# Nanobody mutants against NusB

The target is the transcription antitermination factor NusB from Erysipelothrix sp.

Target sequence: MIRQNERENAMIYLYQMLVKAEAKIEDILGDDGLLSDDFSGVIDNVLENIRNYRTLLDQQLIDWTFERLGFIEQAILLLALAEQKVLDTPKSVIIDEAIILSKKFSDEDSYKLVNATLDKVIQ

Starting nanobody, numbered sequentially along the chain: EVQLVESGGGLVQAGGSLGLSCSASGLTFSSYDMGWYRQAPGKQREFVARILSKGSTFYADTVKGRFTISRDNAKNTVYLQMNSLKPEDTAVYYCSSVRNPEDEYWGQGTLVTVSS

Folding the sequences together gives this model.
């Protein structure tokens, strides 16, 4: 199983939840339809802790608030925080994978903000 | 003033095709994620399709393989090509644009009726 695809699917699901799309996981994720057990747990952690994660991220953003970030950046940052807590993924892997997602789905320079923010908030 | 204006709705026979478009003004179109939602009479609005500013696309399962979303940033327009239409696709179709929670806009809708 390719872990990178699992992160991508989880990020896409979070994005759709953030934009308040009324979509089932199957409707969002195509033929694979379901998140892995690991990333289902990560998603649950985001949803349960989203207020705390927003506060933590707000404290580390320079010249920005979390609410002013695009929905893709929001999803990437939330996924990264939750993955650390739930799966104990190493910090360097979390940041590298978040940069990959940012480069694929967001503006050309968004990865710089993602990198700097996660470097500060992930222990 | 931001305006999203849908067009292309109408009556079509089941199995047929119809193309919708949504013209945007008053925003930097290329920076917005664009989407289509629909609402049948007496039902809640439901997600149909979305295309991100960078071009990635997402679809509701009920339309996957039949509908295609696309965008033309030079024309500030998002499109929904609907093929293999079913009576269940009958709804008012709404265009949406989003960038962040405080930057979200909706069109007035265009009616699509699919007859048996």
């Amino acid at each position: 199983m390719i872990r990178q695809n699992e992160r991508e699917n989880a990020m896409i699901y979070l994005y759709q939840m953030l934009v308040k799309a009324e979509a089932k996981i199957e409707d969002i994720l195509g033929d694979d339809g379901l998140l892995s057990d690991d990333f289902s747990g990560v998603i649950d952690n985001v949803l349960e802790n989203i207020r705390n994660y927003r506060t933590l991220l707000d404290q580390q953003l320079i010249d920005w608030t979390f609410e002013r970030l695009g929905f893709i950046e929001q999803a990437i940052l939330l996924l990264a925080l939750a993955e650390q807590k739930v799966l104990d993924t190493p910090k360097s892997v979390i940041i590298d994978e978040a940069i990959i997602l940012s480069k694929k789905f967001s503006d050309e320079d968004s990865y710089k903000l993602v990198n700097a923010t996660l470097d500060k908030v992930i222990q | 003033e931001v305006q999203l204006v849908e067009s292309g709705g109408g009556l079509v026979q089941a199995g047929g095709s119809l193309g919708l478009s949504c013209s945007a003004s008053g925003l930097t179109f290329s920076s917005y994620d664009m989407g289509w939602y629909r609402q049948a009479p007496g039902k809640q609005r439901e997600f149909v399709a979305r295309i991100l500013s960078k071009g990635s696309t997402f679809y509701a399962d009920t339309v996957k393989g039949r509908f295609t979303i696309s965008r033309d940033n030079a024309k500030n327009t998002v499109y929904l090509q609907m093929n293999s239409l079913k009576p269940e696709d009958t709804a008012v179709y709404y265009c949406s644009s989003v960038r962040n929670p405080e930057d979200e806009y909706w069109g007035q809708g265009t009616l699509v009726t699919v007859s048996s």

All structures and effects on binding described here are computed predictions, and none has been measured.

## Lys54Asp + Tyr59Val + Arg99Val

In the binder's CDR2, Lys54 hydrogen-bonds to the backbone of target Lys103 and Ser106, while Tyr59 grazes target Asp27 and Ile28. Arg99, in CDR3, pairs its backbone with that of target Phe71.

Predicted affinity is far lower, and the starting sequence remains the working design. The mutant has no reliable bound position. Aspartate cannot donate lysine's hydrogen bonds, which may matter, but the three changes cannot be separated here.

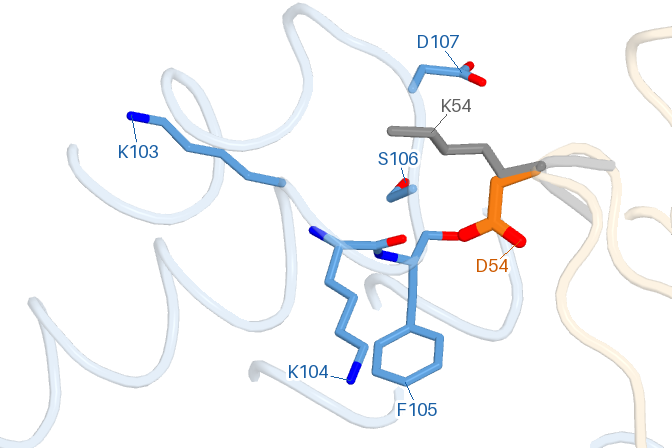
Lys54Asp laid onto the earlier pose near target Lys103 to Asp107, with the old side chain gray, the new one orange and target residues blue. Dashes in these pictures mark polar contacts in a single prediction; the text follows the consensus of the predictions, so the two can differ.

## Phe58His

Binder Phe58, in CDR2, rests against target Ile12. Histidine in its place is predicted to destabilize the complex severely, and the change is dropped. The mutant cannot be placed with confidence, perhaps because a polar ring is a poor partner for the hydrophobic Ile12.

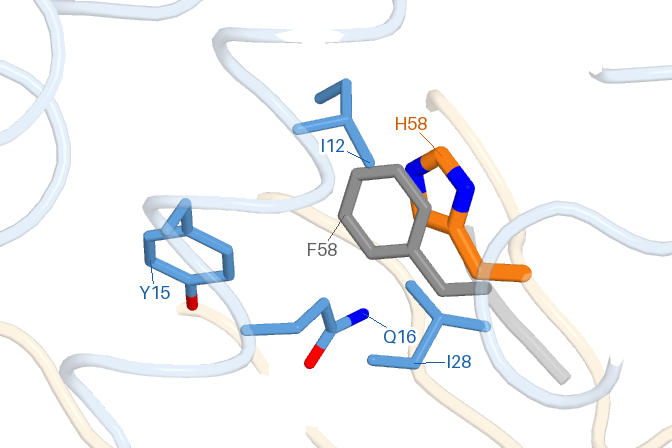
Phe58His beside target Ile12, Tyr15, Gln16 and Ile28.

## Ser53Ile + Ser56Pro + Asn100Thr

In CDR2, binder Ser53 has no lasting contact and Ser56 lies against target Phe105. Asn100, in CDR3, skims the target from Glu67 to Phe71.

Predicted affinity is higher, and this mutant becomes the working design. Ile53 reaches target Ser106 and Asp107, Pro56 keeps the Phe105 contact, and Thr100 settles against target Arg68 and Leu69. Added packing is a plausible cause, though this mutant alone cannot show which change counts.

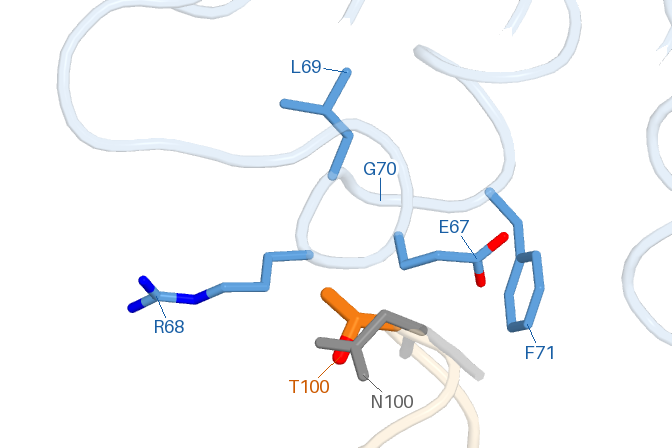
Asn100Thr beside target Glu67 to Phe71.

## Thr100Gly

Glycine removes the side chain that binder Thr100 lays against target Arg68 and Leu69. Predicted affinity is essentially unchanged, and threonine stays. Gly100 only brushes target Leu69, Gly70 and Phe71, so the lost packing appears to be worth little.

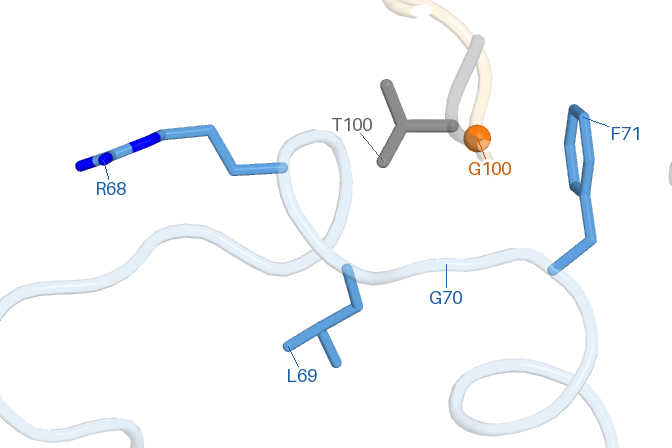
Thr100Gly beside target Arg68 to Phe71.

## Tyr59Arg

Binder Tyr59 has only a glancing contact with target Asp27. Arginine makes no clear difference to predicted affinity and is not kept. It too merely grazes Asp27, forming no salt bridge despite the opposite charge. Binder Asp61 gains a backbone hydrogen bond to Asp27 and Thr100 touches target Gly70, with no evident net benefit.

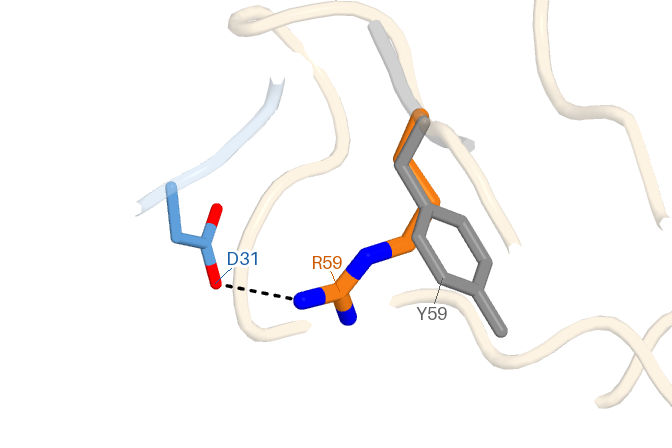
Tyr59Arg with target Asp31.

## Tyr59Trp + Pro101Ile + Glu102Ile

Binder Tyr59 grazes target Asp27. In CDR3, Pro101 sits against target Glu67 and Phe71, and Glu102 just reaches target Arg68.

Together the changes are predicted to destabilize the complex, so none is carried forward. Trp59 and Ile102 remain marginal, and Ile101 loosens its hold on Glu67 and Phe71. Losing proline's packing or rigidity could be responsible, as could removing an acid near Arg68.

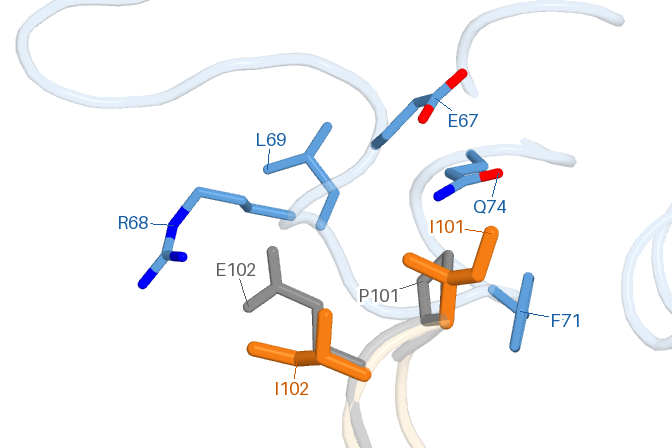
Pro101Ile + Glu102Ile near target Glu67, Arg68 and Phe71.

## Lys54Ala + Thr100Gly

Binder Lys54 lies along target Lys104, Phe105 and Ser106, hydrogen-bonding to the backbone of Lys103 and Ser106. Binder Thr100 contacts target Arg68 and Leu69.

Predicted affinity is much lower, and the working design stands. Ala54 retains only the Phe105 contact, and Gly100 again skims the surface. Because Thr100Gly alone is neutral, the loss points to Lys54, whose amine probably suits the exposed carbonyl oxygens where the target helix ends.

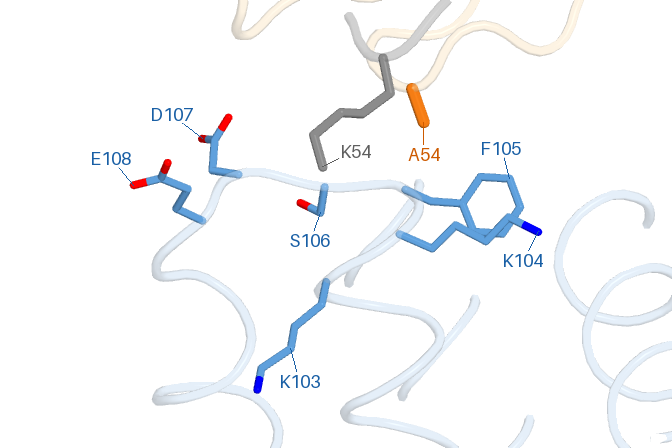
Lys54Ala beside target Lys103 to Glu108.

## Phe58Ile

Isoleucine replaces the ring that binder Phe58 sets against target Ile12. The change is predicted to stabilize the complex and joins the working design.

Ile58 contacts target Tyr15 and Gln16 as well as Ile12. Binder Tyr37, in the framework, now meets target Lys20, and binder Asp61 no longer crowds the like-charged target Asp27. A branched hydrophobic side chain seems to fit this helix face better than either phenylalanine or histidine.

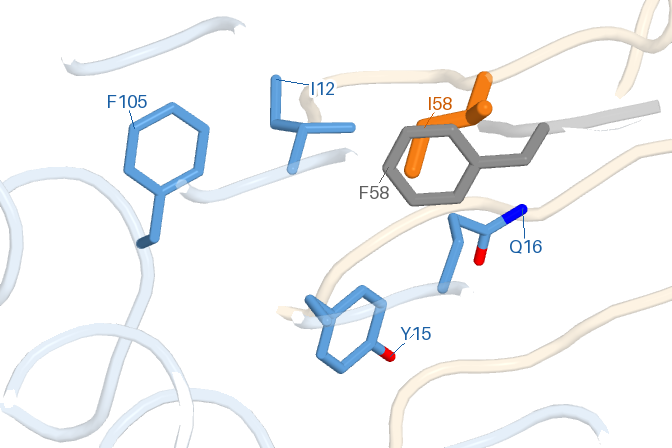
Phe58Ile beside target Ile12, Tyr15, Gln16 and Phe105.

## Arg99Lys

Binder Arg99 holds target Phe71 through a hydrogen bond between their backbones. With lysine, predicted affinity stays about level, and arginine is retained. The bond survives, as expected for one that needs no side-chain atoms, although binder Tyr37 loses touch with target Lys20.

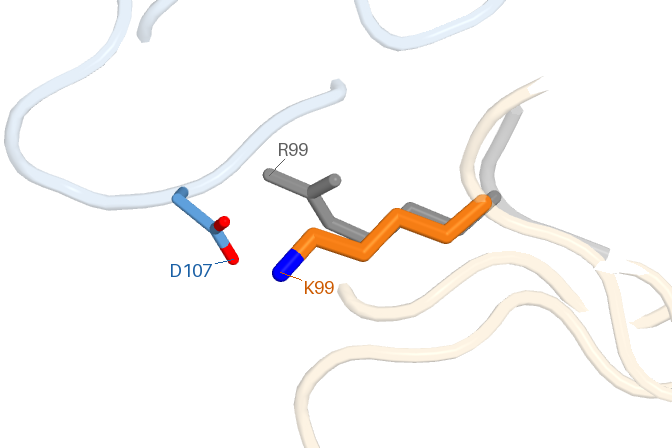
Arg99Lys with target Asp107.

## Ile53Ala

Binder Ile53 leans on target Ser106 and Asp107. Trimming it to alanine gives lower predicted affinity, so isoleucine stays.

Ala53 makes no persistent contact, and neighboring Lys54 loses its hydrogen bonds to the backbone of target Lys103 and Ser106. The bulk of isoleucine may therefore both cover the target loop and steady the lysine.

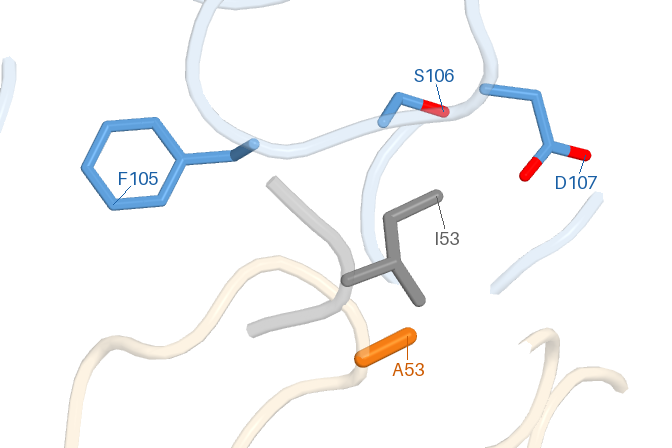
Ile53Ala beside target Phe105, Ser106 and Asp107.

## Arg50Tyr + Leu52Val + Arg99Leu

In CDR2, binder Arg50 lies against target Tyr15 and hydrogen-bonds to Gln16, while Leu52 contacts target Tyr15 and Phe105. Binder Arg99 makes its backbone bond to target Phe71.

This combination is predicted to destabilize the complex greatly and is discarded. No dependable pose emerges. Disrupted packing around Tyr15 is a reasonable suspicion, but no single change can be blamed.

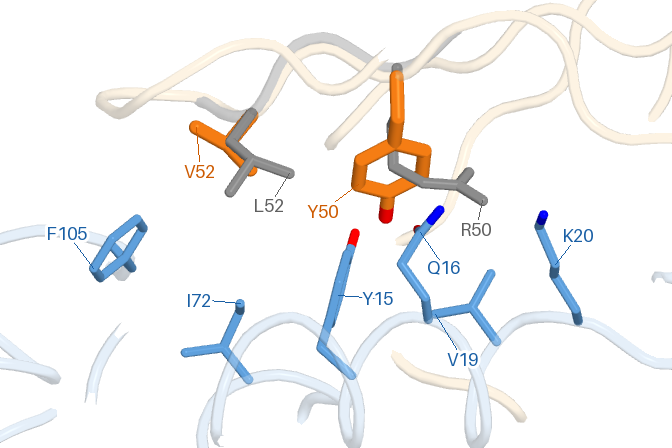
Arg50Tyr + Leu52Val laid onto the earlier pose near target Tyr15, Gln16 and Phe105.

## Pro56Arg

Binder Pro56 touches only target Phe105. Predicted affinity is higher with arginine, which enters the working design.

Arg56 forms a salt bridge with target Glu8 and lies against Ile12 and Phe105, although binder Leu52 loses its own Phe105 contact. A long, basic side chain likely suits this site because its hydrocarbon stem covers nonpolar surface while its tip reaches the acid.

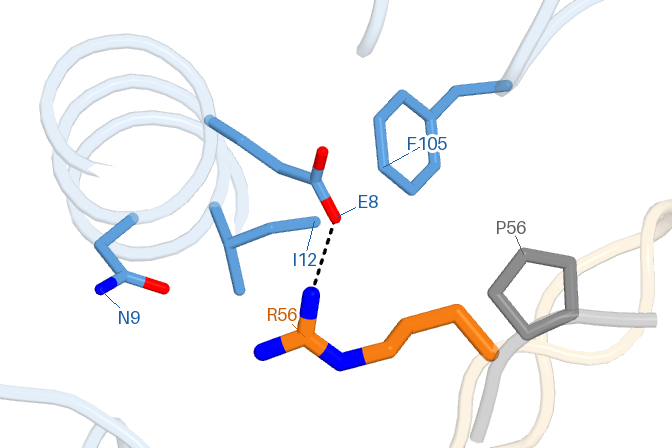
Pro56Arg beside target Glu8, Asn9, Ile12 and Phe105.

## Arg99Trp

Tryptophan puts a large, uncharged ring where binder Arg99 bonds to the backbone of target Phe71. Predicted affinity hardly moves, and the change is not adopted. The bond persists, while binder Leu52 regains target Phe105 and Ile58 touches target Asp27. Position 99 appears not to need a positive charge.

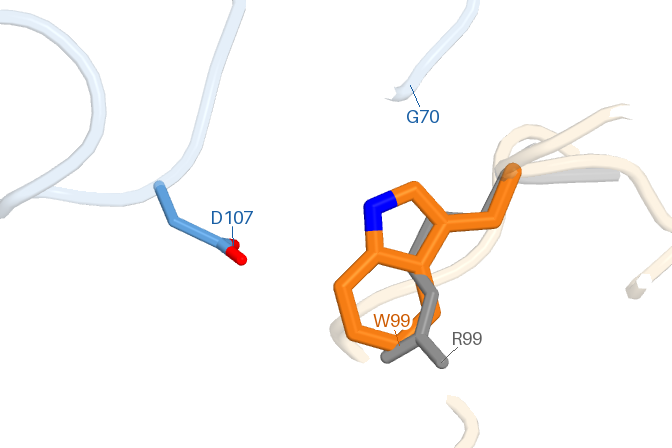
Arg99Trp with target Gly70 and Asp107.

## Lys54Ile

Binder Lys54 contacts target Lys104 and Phe105 and hydrogen-bonds to the backbone of Lys103 and Ser106. With isoleucine, predicted affinity is far lower, so lysine remains.

Ile54 touches only Phe105. Binder Arg56 loses that same residue, while Ile58 picks up target Ile28. Taken with the alanine mutant, this suggests that hydrophobic bulk cannot replace the lysine's hydrogen bonds.

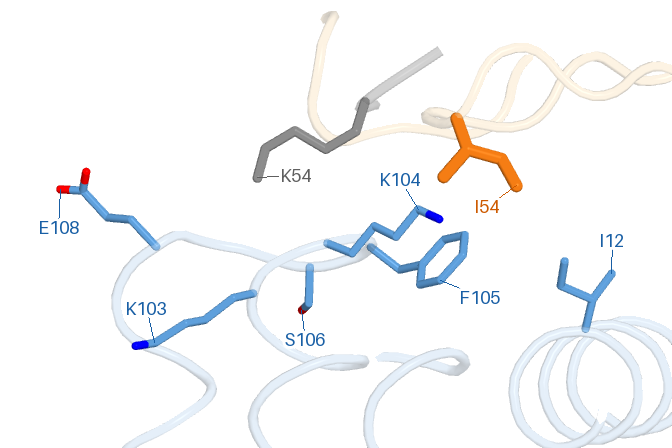
Lys54Ile near target Lys103 to Ser106.

## Leu52Phe + Tyr59Ile

Binder Leu52 rests on target Tyr15, and binder Tyr59 grazes target Asp27. The pair of changes is predicted to stabilize the complex, and both pass into the working design.

Phe52 nestles among target Ile12, Tyr15, Ile72 and Phe105, while Ile59 forms a backbone-to-backbone hydrogen bond with Asp27. Binder Arg56 adds a hydrogen bond to target Asn9, Ile53 takes over Lys54's contact with Phe105, and Ile58 reaches target Ile28. Fuller packing of the hydrophobic patch and the new backbone bond could both contribute, since neither change is tested alone.

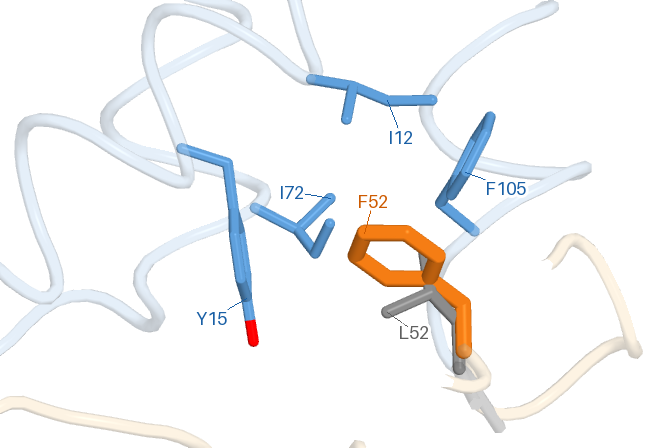
Leu52Phe among target Ile12, Tyr15, Ile72 and Phe105.

## Arg56Lys

Binder Arg56 bridges to target Glu8, lies against Ile12 and Phe105, and hydrogen-bonds to Asn9 and the Ile28 backbone. Lysine leaves predicted affinity much the same, and arginine is kept.

Lys56 preserves the salt bridge and packing but neither of the other hydrogen bonds, and binder Ile58 slips off target Ile28. Length and charge seem to be what count.

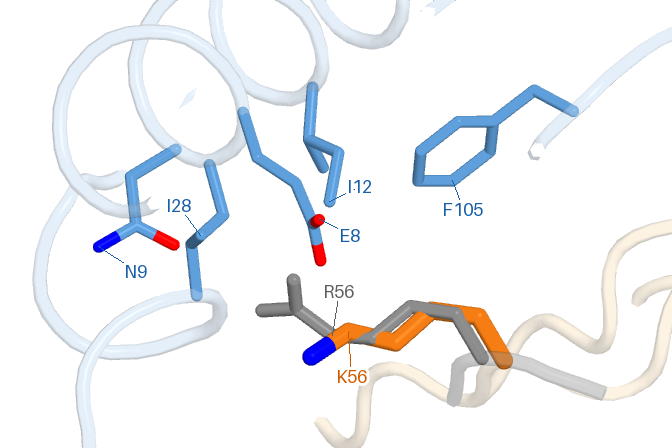
Arg56Lys beside target Glu8, Asn9, Ile12, Ile28 and Phe105.

## Asp33Arg + Arg56Lys

Binder Asp33, in CDR1, sits against target Tyr15 and hydrogen-bonds to it. Binder Arg56 contacts target Glu8, Asn9, Ile12, Ile28 and Phe105.

Predicted affinity is much lower, and the mutant is set aside. Its placement on the target is uncertain. Since Arg56Lys alone is neutral, Asp33Arg is the likely cause: it swaps a small hydrogen-bond acceptor for a long, positive side chain next to Tyr15.

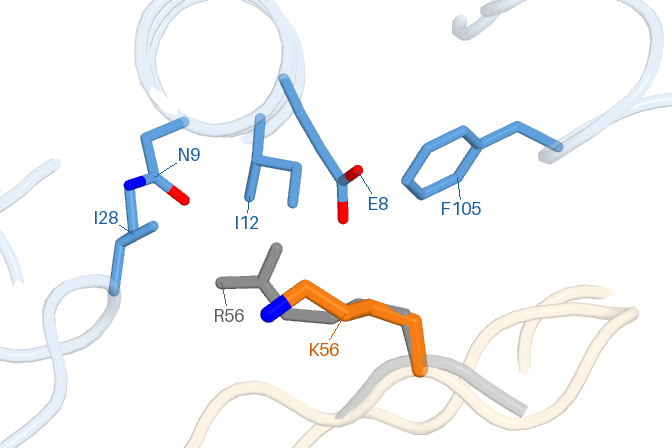
Arg56Lys laid onto the earlier pose near target Glu8, Asn9, Ile12 and Phe105.

## Arg50Ser + Ile59Arg + Arg99Tyr

Binder Arg50 engages target Tyr15 and Gln16, while Ile59 and Arg99 make backbone bonds to target Asp27 and Phe71, respectively. These changes are predicted to destabilize the complex sharply, leaving the working design as it is.

Ser50 scarcely reaches Gln16, and Arg59 loses the Asp27 bond. Tyr99 keeps its bond and adds contact with target Gly70. Binder Arg56 also lets go of target Asn9 and Ile12, and Asp61 of target Glu26. Given the earlier tolerance at 99, the changes at 50 and 59 are the likelier causes.

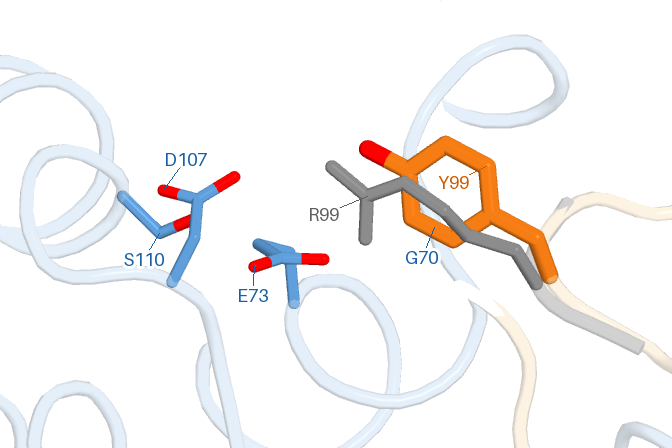
Arg99Tyr near target Gly70, Glu73, Asp107 and Ser110.

## Thr100Asn

Binder Thr100 lies against target Leu69 and Gly70. Restoring the original asparagine has no clear effect on predicted affinity, and threonine stays. Asn100 only skims target Arg68 to Phe71. As with glycine, the result suggests that this side chain contributes little.

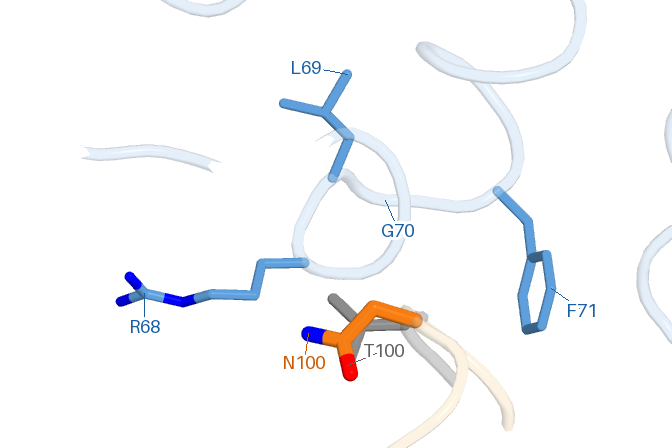
Thr100Asn beside target Arg68 to Phe71.

## The resulting design

The best design carries Leu52Phe + Ser53Ile + Ser56Arg + Phe58Ile + Tyr59Ile + Asn100Thr. Its predicted affinity is far higher than that of the starting nanobody, and its interface is modelled with confidence.

Final sequence: EVQLVESGGGLVQAGGSLGLSCSASGLTFSSYDMGWYRQAPGKQREFVARIFIKGRTIIADTVKGRFTISRDNAKNTVYLQMNSLKPEDTAVYYCSSVRTPEDEYWGQGTLVTVSS

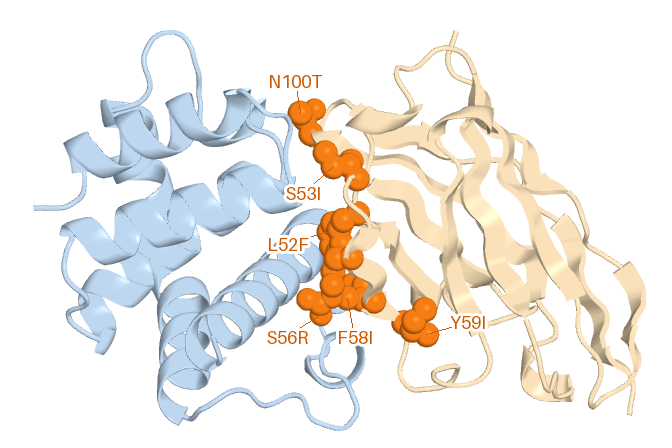
The final complex, with the target pale blue, the binder pale orange and side chains that differ from the start as orange spheres.

## What NusB wants from a binder

The predictions favor an interface carried mainly by CDR2. Binder position 54 needs lysine to hydrogen-bond with the backbone of target Lys103 and Ser106, supported by a bulky residue such as isoleucine at 53. The target surface around Ile12, Tyr15 and Phe105 is best served by isoleucine at binder 58 and by phenylalanine at 52, the latter tested only alongside Ile59. Binder 56 should be long and basic, either arginine or lysine, to reach target Glu8.

The predictions also favor keeping binder Asp33 and Arg50 against target Tyr15, and probably Pro101 against target Phe71, though that evidence comes from combined changes. Binder 99 works through its backbone and accepts varied side chains, and 100 is similarly permissive. The changes to avoid are loss of Lys54, alanine at 53, histidine at 58 and arginine at 33.